# Mutating a minibinder against a Lactobacillus L,D-TPase domain protein

The starting design is a helical, 64-residue minibinder modelled against an L,D-TPase catalytic domain-containing protein from Lactobacillus. All structures and binding changes are computational predictions, not laboratory measurements.

Target sequence: MSNNGIGNNYIVVSLTDQKLWIYKNGKCVVTLDTIVTGTVETKIAHKNLETPTGVWYIQYKESPSVLKGINDDGSKYSVDVKYWMPFTLTGCGFHDNSWRKNWSKTAYLNDGSYGCVNLKPSDAPKVWNNIEKNEAVIIYK

Starting binder sequence: MTIEEAFEKVEKLLEEEMPELLPTFYFYAELMYETKEKIGVDEEVILFNAGNLYKEIEVAIANQ

This is the structural model for those sequences.
Amino acid sequence: MSNNGIGNNYIVVSLTDQKLWIYKNGKCVVTLDTIVTGTVETKIAHKNLETPTGVWYIQYKESPSVLKGINDDGSKYSVDVKYWMPFTLTGCGFHDNSWRKNWSKTAYLNDGSYGCVNLKPSDAPKVWNNIEKNEAVIIYK
Amino acid sequence: MTIEEAFEKVEKLLEEEMPELLPTFYFYAELMYETKEKIGVDEEVILFNAGNLYKEIEVAIANQ
């Protein structure tokens, strides 16, 4: 994707590097060396939890927020987050994760999220303060 | 295929399978048209993005 299709303010996520960059006015203003994205190697063969590749857009920003959904076993979950910034059609977004233990570069392979981009609590404010509604989110491998 | 035809395919799939996502889809469609109008983004990039929306819906259906 070229910069002409996304403007000068955008976010880039590399699934293979498990890194994120934020660009403002064409310049990189944030680099996060550690994120955890959606799980690639799920134990349930028909499930695909990967963070979707493509060009997405920040829908809104909400702080604080409660994230609700349905676990793989059909049970409901509800978790409190400080920052919520959704960007995919089906509800993936950026959020802080205060309960994640595993932040290794390989976590996303078998111990990642259900699709969201997990941010360390110390990193989440950097993202919150530097992205806005309608900015492009580029997800690629 | 035209951009309109591609977005109609996504819309029809959502109407049939996941109508609660229609407002979010219209948000994306509006932004994609806006980027075409204001920045002149290539039509094939918009078609690629429409395909990504369709694929995301297919994944969501399969995960149910």
């Amino acid at each position: 994707m070229s910069n002409n299709g996304i403007g000068n303010n955008y976010i880039v996520v590399s699934l293979t590097d498990q890194k994120l960059w934020i660009y403002k006015n064409g310049k990189c203003v944030v680099t996060l060396d550690t994120i955890v994205t959606g799980t690639v190697e799920t134990k349930i063969a028909h499930k695909n939890l990967e963070t979707p590749t493509g060009v997405w857009y920040i829908q809104y920003k909400e702080s604080p927020s409660v994230l609700k959904g349905i676990n793989d076993d059909g049970s409901k979950y509800s978790v409190d987050v400080k920052y919520w910034m959704p960007f995919t059609l089906t509800g993936c977004g950026f959020h802080d994760n205060s309960w994640r233990k595993n932040w290794s570069k390989t976590a996303y392979l078998n111990d990642g999220s259900y699709g969201c981009v997990n941010l360390k609590p110390s990193d989440a404010p950097k993202v919150w303060n530097n992205i806005e509604k309608n900015e492009a989110v580029i997800i690629y491998k | 295929m035209t951009i309109e035809e591609a977005f109609e395919k996504v819309e029809k799939l959502l109407e049939e399978e996941m109508p609660e996502l229609l407002p979010t889809f219209y948000f994306y469609a509006e932004l994609m048209y806006e980027t075409k109008e204001k920045i002149g983004v290539d039509e094939e990039v918009i078609l690629f993005n429409a395909g990504n929306l369709y694929k995301e819906i297919e994944v969501a259906i399969a995960n149910q």

Binder helices 2 and 3 lie across a target strand carrying Trp56 and Tyr57 and a target loop running from Phe87 to Thr90. The binder surrounds target Leu89 with largely hydrophobic residues, including Leu21, Tyr28, Leu53 and Ile57, while its Glu56 hydrogen-bonds to the same loop. The connection between these helices approaches target Gly5, and the end of helix 3 reaches target Lys47 and Asn48.

## p.Leu21Ile and p.Thr35Lys

Together, p.Leu21Ile and p.Thr35Lys in helix 2 are predicted to boost binding greatly. Ile21 touches target Leu89 and Thr90, as leucine does. Whereas Thr35 only grazes the target, the longer lysine lies against target Tyr57 and hydrogen-bonds to the Gly5 backbone. Binder Tyr28 gains a hydrogen bond to the target Tyr57 backbone, and binder Asp42 engages target Ser2 and Asn3. Longer reach at position 35 may help, although neither mutation is tested alone. This mutant becomes the parent sequence.

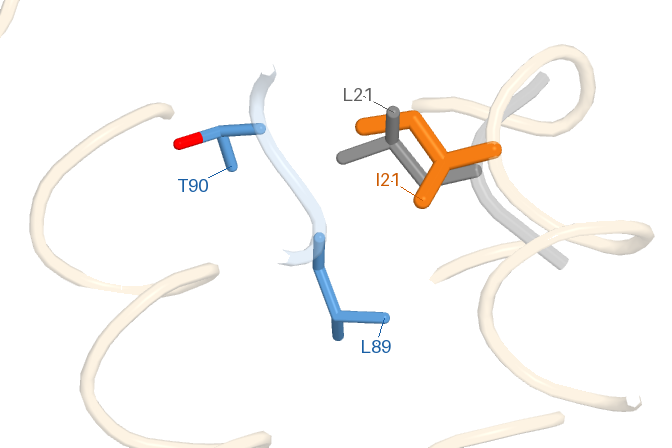
The p.Leu21Ile site beside target Leu89 and Thr90, with the old side chain gray, the new one orange and target residues blue. These views use one predicted model apiece and draw its polar contacts as dashes; some don't hold up in repeat predictions, and the text doesn't count them.

## p.Phe27Met and p.Leu31Phe

The helix 2 mutant with p.Phe27Met and p.Leu31Phe ranks far worse than the parent sequence. Both original residues rest on target Tyr57. Met27 keeps only target Gln59, and Phe31 meets target Asn134 instead. Binder Ile39 and Asp42 also lose contacts with the target's N-terminal segment. Uncovering the Tyr57 ring plausibly contributes to the decline.

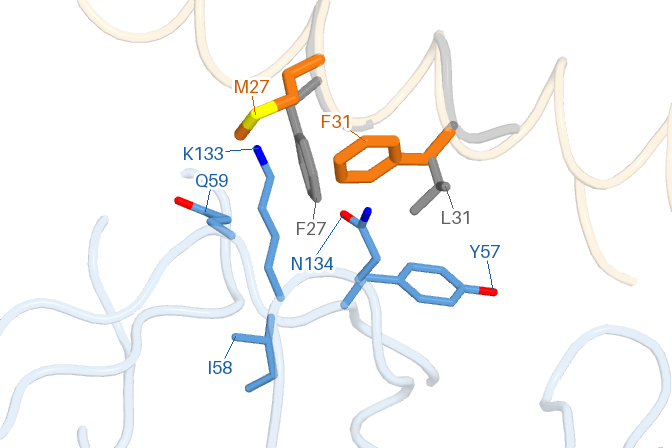
Mutations p.Phe27Met and p.Leu31Phe with target Tyr57, Gln59 and Asn134.

## p.Ile21Val and p.Val41Leu

With p.Ile21Val and p.Val41Leu, predicted binding is weaker. The shorter Val21 still touches target Leu89 but no longer reaches Thr90, while Leu41, in the binder loop, stays on target Gly5. Nearby hydrogen bonds rearrange, with binder Lys35 switching from the backbone of target Gly5 to that of Asn134. Either change in size could be responsible.

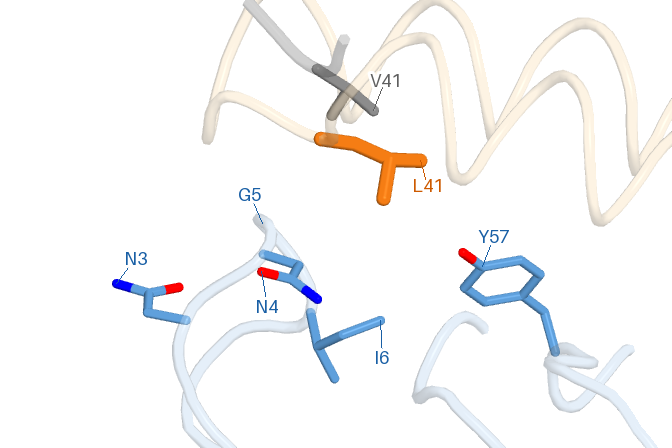
The p.Val41Leu site near target Asn3, Asn4, Gly5 and Tyr57.

## p.Tyr28Ser and p.Gly40Leu

Combining p.Tyr28Ser with p.Gly40Leu gives a much poorer predicted binder that cannot be placed reliably on the target. In the parent sequence, Tyr28 of helix 2 nestles against target Trp56, Tyr57 and Leu89 and hydrogen-bonds to the backbones of Tyr57 and Phe87. Serine is probably too short to do this. Gly40 hardly meets target Asn3, but replacing a flexible glycine could strain the binder loop.

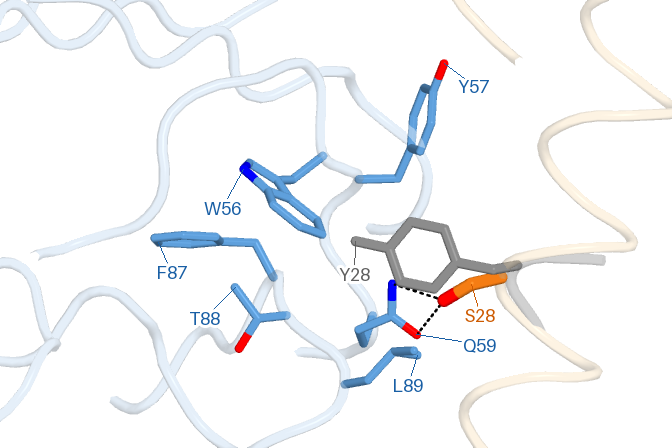
Mutation p.Tyr28Ser among target Trp56, Tyr57, Phe87 and Leu89.

## p.Leu31Met and p.Lys35Gln

The pair p.Leu31Met and p.Lys35Gln is predicted to diminish binding. Both positions stay against target Tyr57, and Met31 adds target Asn134, but Gln35 lacks lysine's hydrogen bond to the target Gly5 backbone. Binder Ile39 and Asp42 lose hydrogen bonds to target Asn3 as well, suggesting a looser hold on the N-terminal segment.

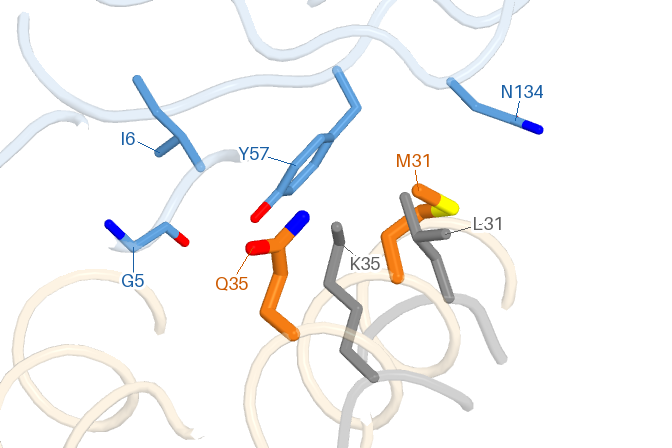
Mutations p.Lys35Gln and p.Leu31Met beside target Gly5, Tyr57 and Asn134.

## p.Tyr28Trp and p.Val45Ala

Introducing p.Tyr28Trp and p.Val45Ala is predicted to be strongly deleterious, and no dependable binding mode emerges. Tryptophan is bulkier than tyrosine and lacks the hydroxyl that bonds to the target backbone. Alanine trims the helix 3 side chain that rests on target Asn4. Crowding at one site or lost packing at the other could explain the result.

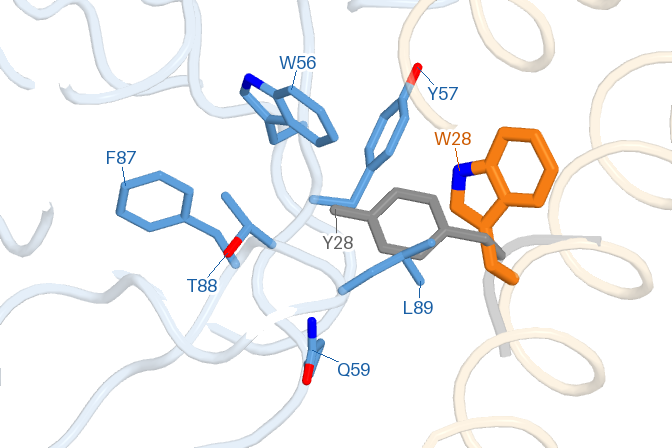
Mutation p.Tyr28Trp overlaid on the parent pose, with target Trp56, Tyr57 and Leu89.

## p.Val59Ala

On its own, p.Val59Ala ranks far worse. Both valine and alanine touch target Asn48 from late in helix 3, yet distant contacts disappear: binder Phe27 leaves target Tyr57, and binder Lys35 and Ile39 lose their hydrogen bonds to target Gly5 and Asn3. Valine's branched bulk may help set how the whole binder sits.

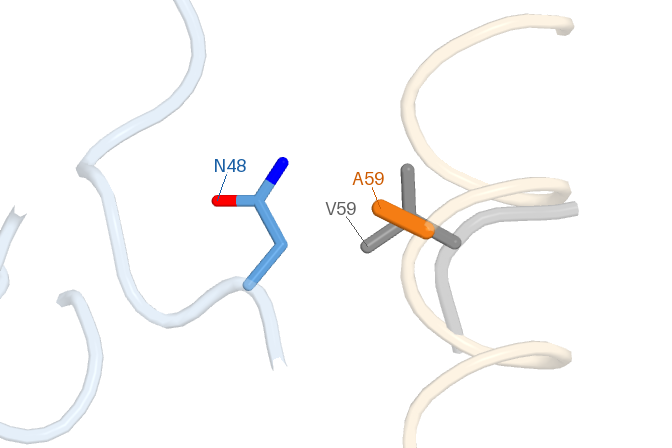
The p.Val59Ala site facing target Asn48.

## p.Lys35Leu

The mutation p.Lys35Leu is predicted to be roughly neutral, and the parent sequence retains lysine. Leucine preserves the contact with target Tyr57 but cannot hydrogen-bond to the Gly5 backbone. That bond and the positive charge therefore appear dispensable, and packing against the aromatic ring may be the more useful role here.

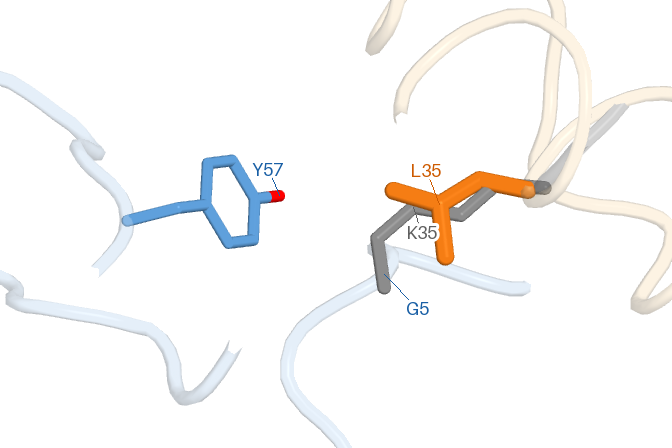
Mutation p.Lys35Leu next to target Gly5 and Tyr57.

## p.Phe27Glu and p.Gln64Tyr

Predicted binding is much weaker with p.Phe27Glu and p.Gln64Tyr, and the binder's placement becomes uncertain. Phe27 lies against target Tyr57 and Gln59, where a charged glutamate could be costly to bury. The terminal Gln64 only brushes target His46, which makes position 27 the likelier cause, though an effect of the tyrosine cannot be excluded.

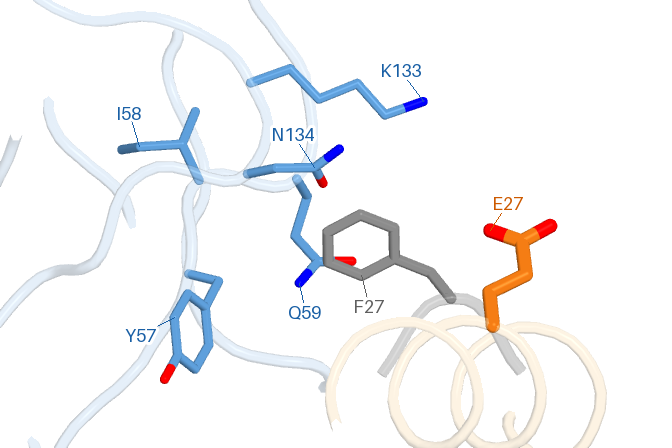
The p.Phe27Glu site with target Tyr57, Gln59 and Lys133.

## p.Leu53Gln

The helix 3 mutation p.Leu53Gln yields a better predicted binder and enters the parent sequence. Glutamine contacts target Trp56 and Leu89 just as leucine does, so local contacts do not explain the gain. Elsewhere, binder Tyr28 gains target Gln59, binder Phe48 reaches target Gly54, and binder Lys35 bonds to the target Asn134 backbone. Meanwhile binder Phe27 and Leu31 leave target Tyr57, and binder Ile21 leaves target Thr90, suggesting that the interface resettles.

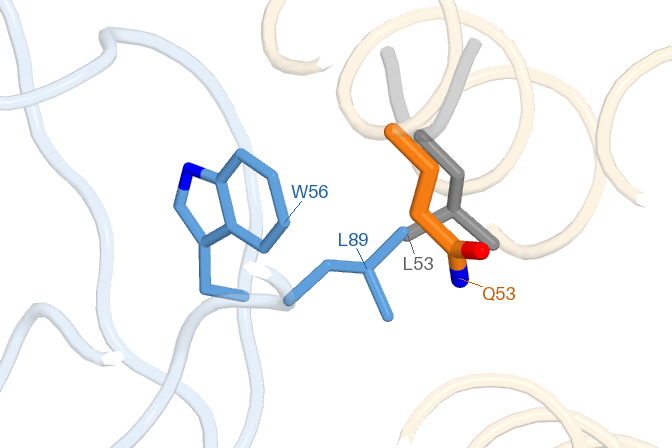
Mutation p.Leu53Gln beside target Trp56 and Leu89.

## p.Phe27Leu and p.Glu56Gln

Adding p.Phe27Leu and p.Glu56Gln is predicted to be beneficial, and both join the parent sequence. Phe27 touches target Gln59, whereas Leu27 has no consistent partner. In helix 3, Gln56 stays on target Pro52 and Trp56 but gives up glutamate's hydrogen bonds to target Thr88, Leu89 and Thr90. Binder Tyr28 loses its bond to the target Tyr57 backbone, while binder Ile39, Val41 and Asp42 gain contacts at target Ser2 and Asn3. A neutral amide may be easier to bury than a carboxylate, but the two mutations' contributions remain unseparated.

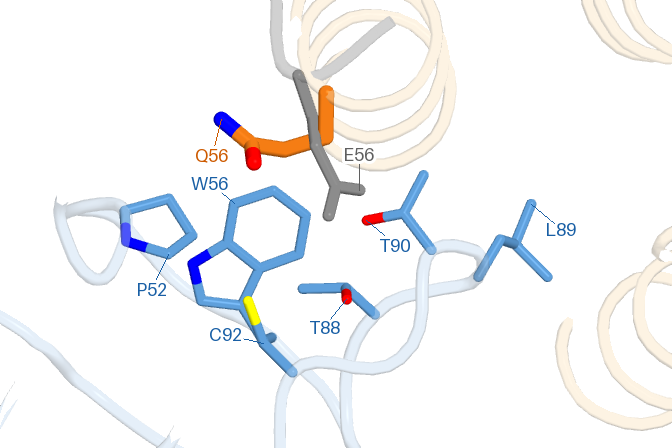
The p.Glu56Gln site among target Pro52, Trp56, Thr88, Leu89 and Thr90.

## p.Asn63Gln

At the end of helix 3, p.Asn63Gln is predicted to diminish binding sharply. Glutamine retains the contact with target Lys47 and the hydrogen bond to the Asn48 backbone, but the binder backbone's bond to target His46 is lost. The extra methylene may push the helix end out of position against this loop.

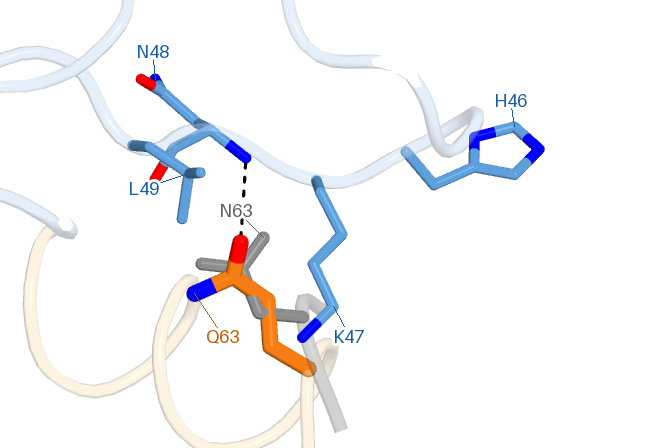
Mutation p.Asn63Gln with target His46, Lys47 and Asn48.

## p.Gln56Ile

The p.Gln56Ile mutant ranks far worse and has no well-defined position on the target. Glutamine lies against target Pro52 and Trp56, as glutamate does in earlier designs. Both are long and flexible with polar tips, so the shorter, branched, nonpolar isoleucine may fit poorly beside the target's Thr88 and Thr90.

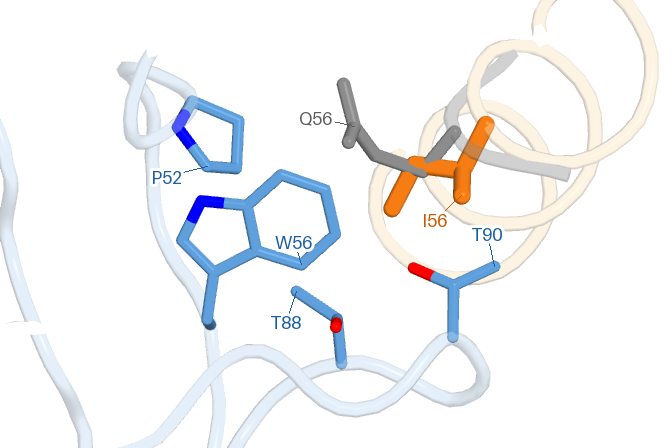
Mutation p.Gln56Ile superimposed on the parent pose, near target Pro52, Trp56, Thr88 and Thr90.

## p.Tyr28His and p.Ile57Val

A much poorer predicted binder results from p.Tyr28His with p.Ile57Val. It docks differently: where Tyr28 rests on target Leu89, His28 meets target Thr90 and Gly91 and hydrogen-bonds to the Lys68 backbone. In helix 3, Ile57 touches target Thr90, but Val57 makes no lasting contact. The smaller side chains may fill the original interface too loosely.

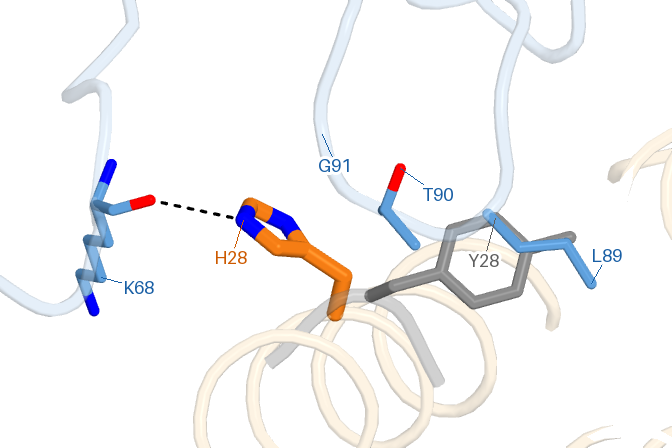
Mutation p.Tyr28His with the parent binder overlaid on the new pose, beside target Lys68, Leu89, Thr90 and Gly91.

## p.Asp42Ser and p.Gln64Tyr

The combination of p.Asp42Ser and p.Gln64Tyr is predicted to be highly deleterious, leaving no reliable complex. In the binder loop, Asp42 touches target Ser2 and bonds to the Asn3 backbone through both its side chain and its main chain. Serine may be too short to maintain this arrangement. However, Tyr64, which replaces a glutamine at the fringe of target His46, appears only in poorly ranked mutants and could also be responsible.

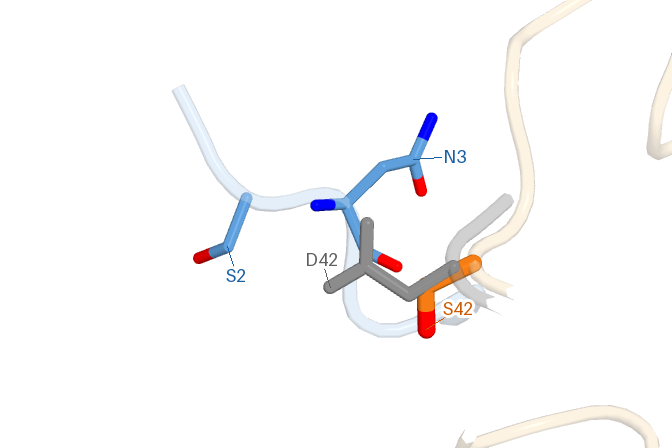
Mutation p.Asp42Ser placed on the parent pose, with target Ser2 and Asn3.

## p.Val45Ser

With p.Val45Ser alone, predicted binding is far weaker and the docking is unresolved. Val45 rests against target Asn4, and the small, polar serine probably cannot replace that packing. The earlier mutant containing Ala45 is consistent with a need for bulk here.

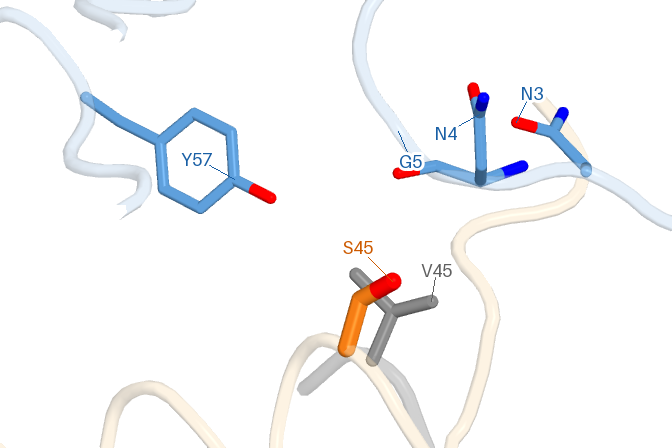
Mutation p.Val45Ser overlaid on the parent pose, near target Asn3, Asn4, Gly5 and Tyr57.

## The resulting design and the target's preferences

The best design carries p.Leu21Ile, p.Phe27Leu, p.Thr35Lys, p.Leu53Gln and p.Glu56Gln. It ranks far better than the starting design, and its interface is predicted with confidence.

Final binder sequence: MTIEEAFEKVEKLLEEEMPEILPTFYLYAELMYEKKEKIGVDEEVILFNAGNQYKQIEVAIANQ

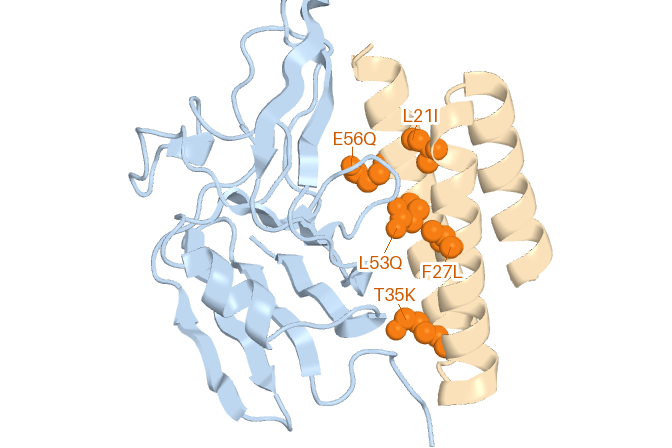
The whole complex, with the target pale blue, the binder pale orange and side chains that differ from the start as orange spheres.

The predictions favor hydrophobic cover for target Leu89, supplied by binder Ile21, Phe25 and Tyr28, and long side chains against target Tyr57, supplied by binder Met32 and Lys35. Leucine serves about as well at position 35 where tested. Beside target Trp56, they favor glutamine at binder positions 53 and 56, with Gln53 ultimately bonding to the target Leu89 backbone. The edges also appear important: binder residues 39 to 42 and Val45 hold the target's N-terminal segment, while binder Val59 and Asn63 meet the target loop from His46 to Asn48.

The clearest changes to avoid are serine at binder position 45, isoleucine at 56, alanine at 59 and glutamine at 63, each predicted to be strongly deleterious alone. Replacing Tyr28 or Asp42, or placing glutamate at 27, is also disfavored, although that evidence comes only from paired mutations.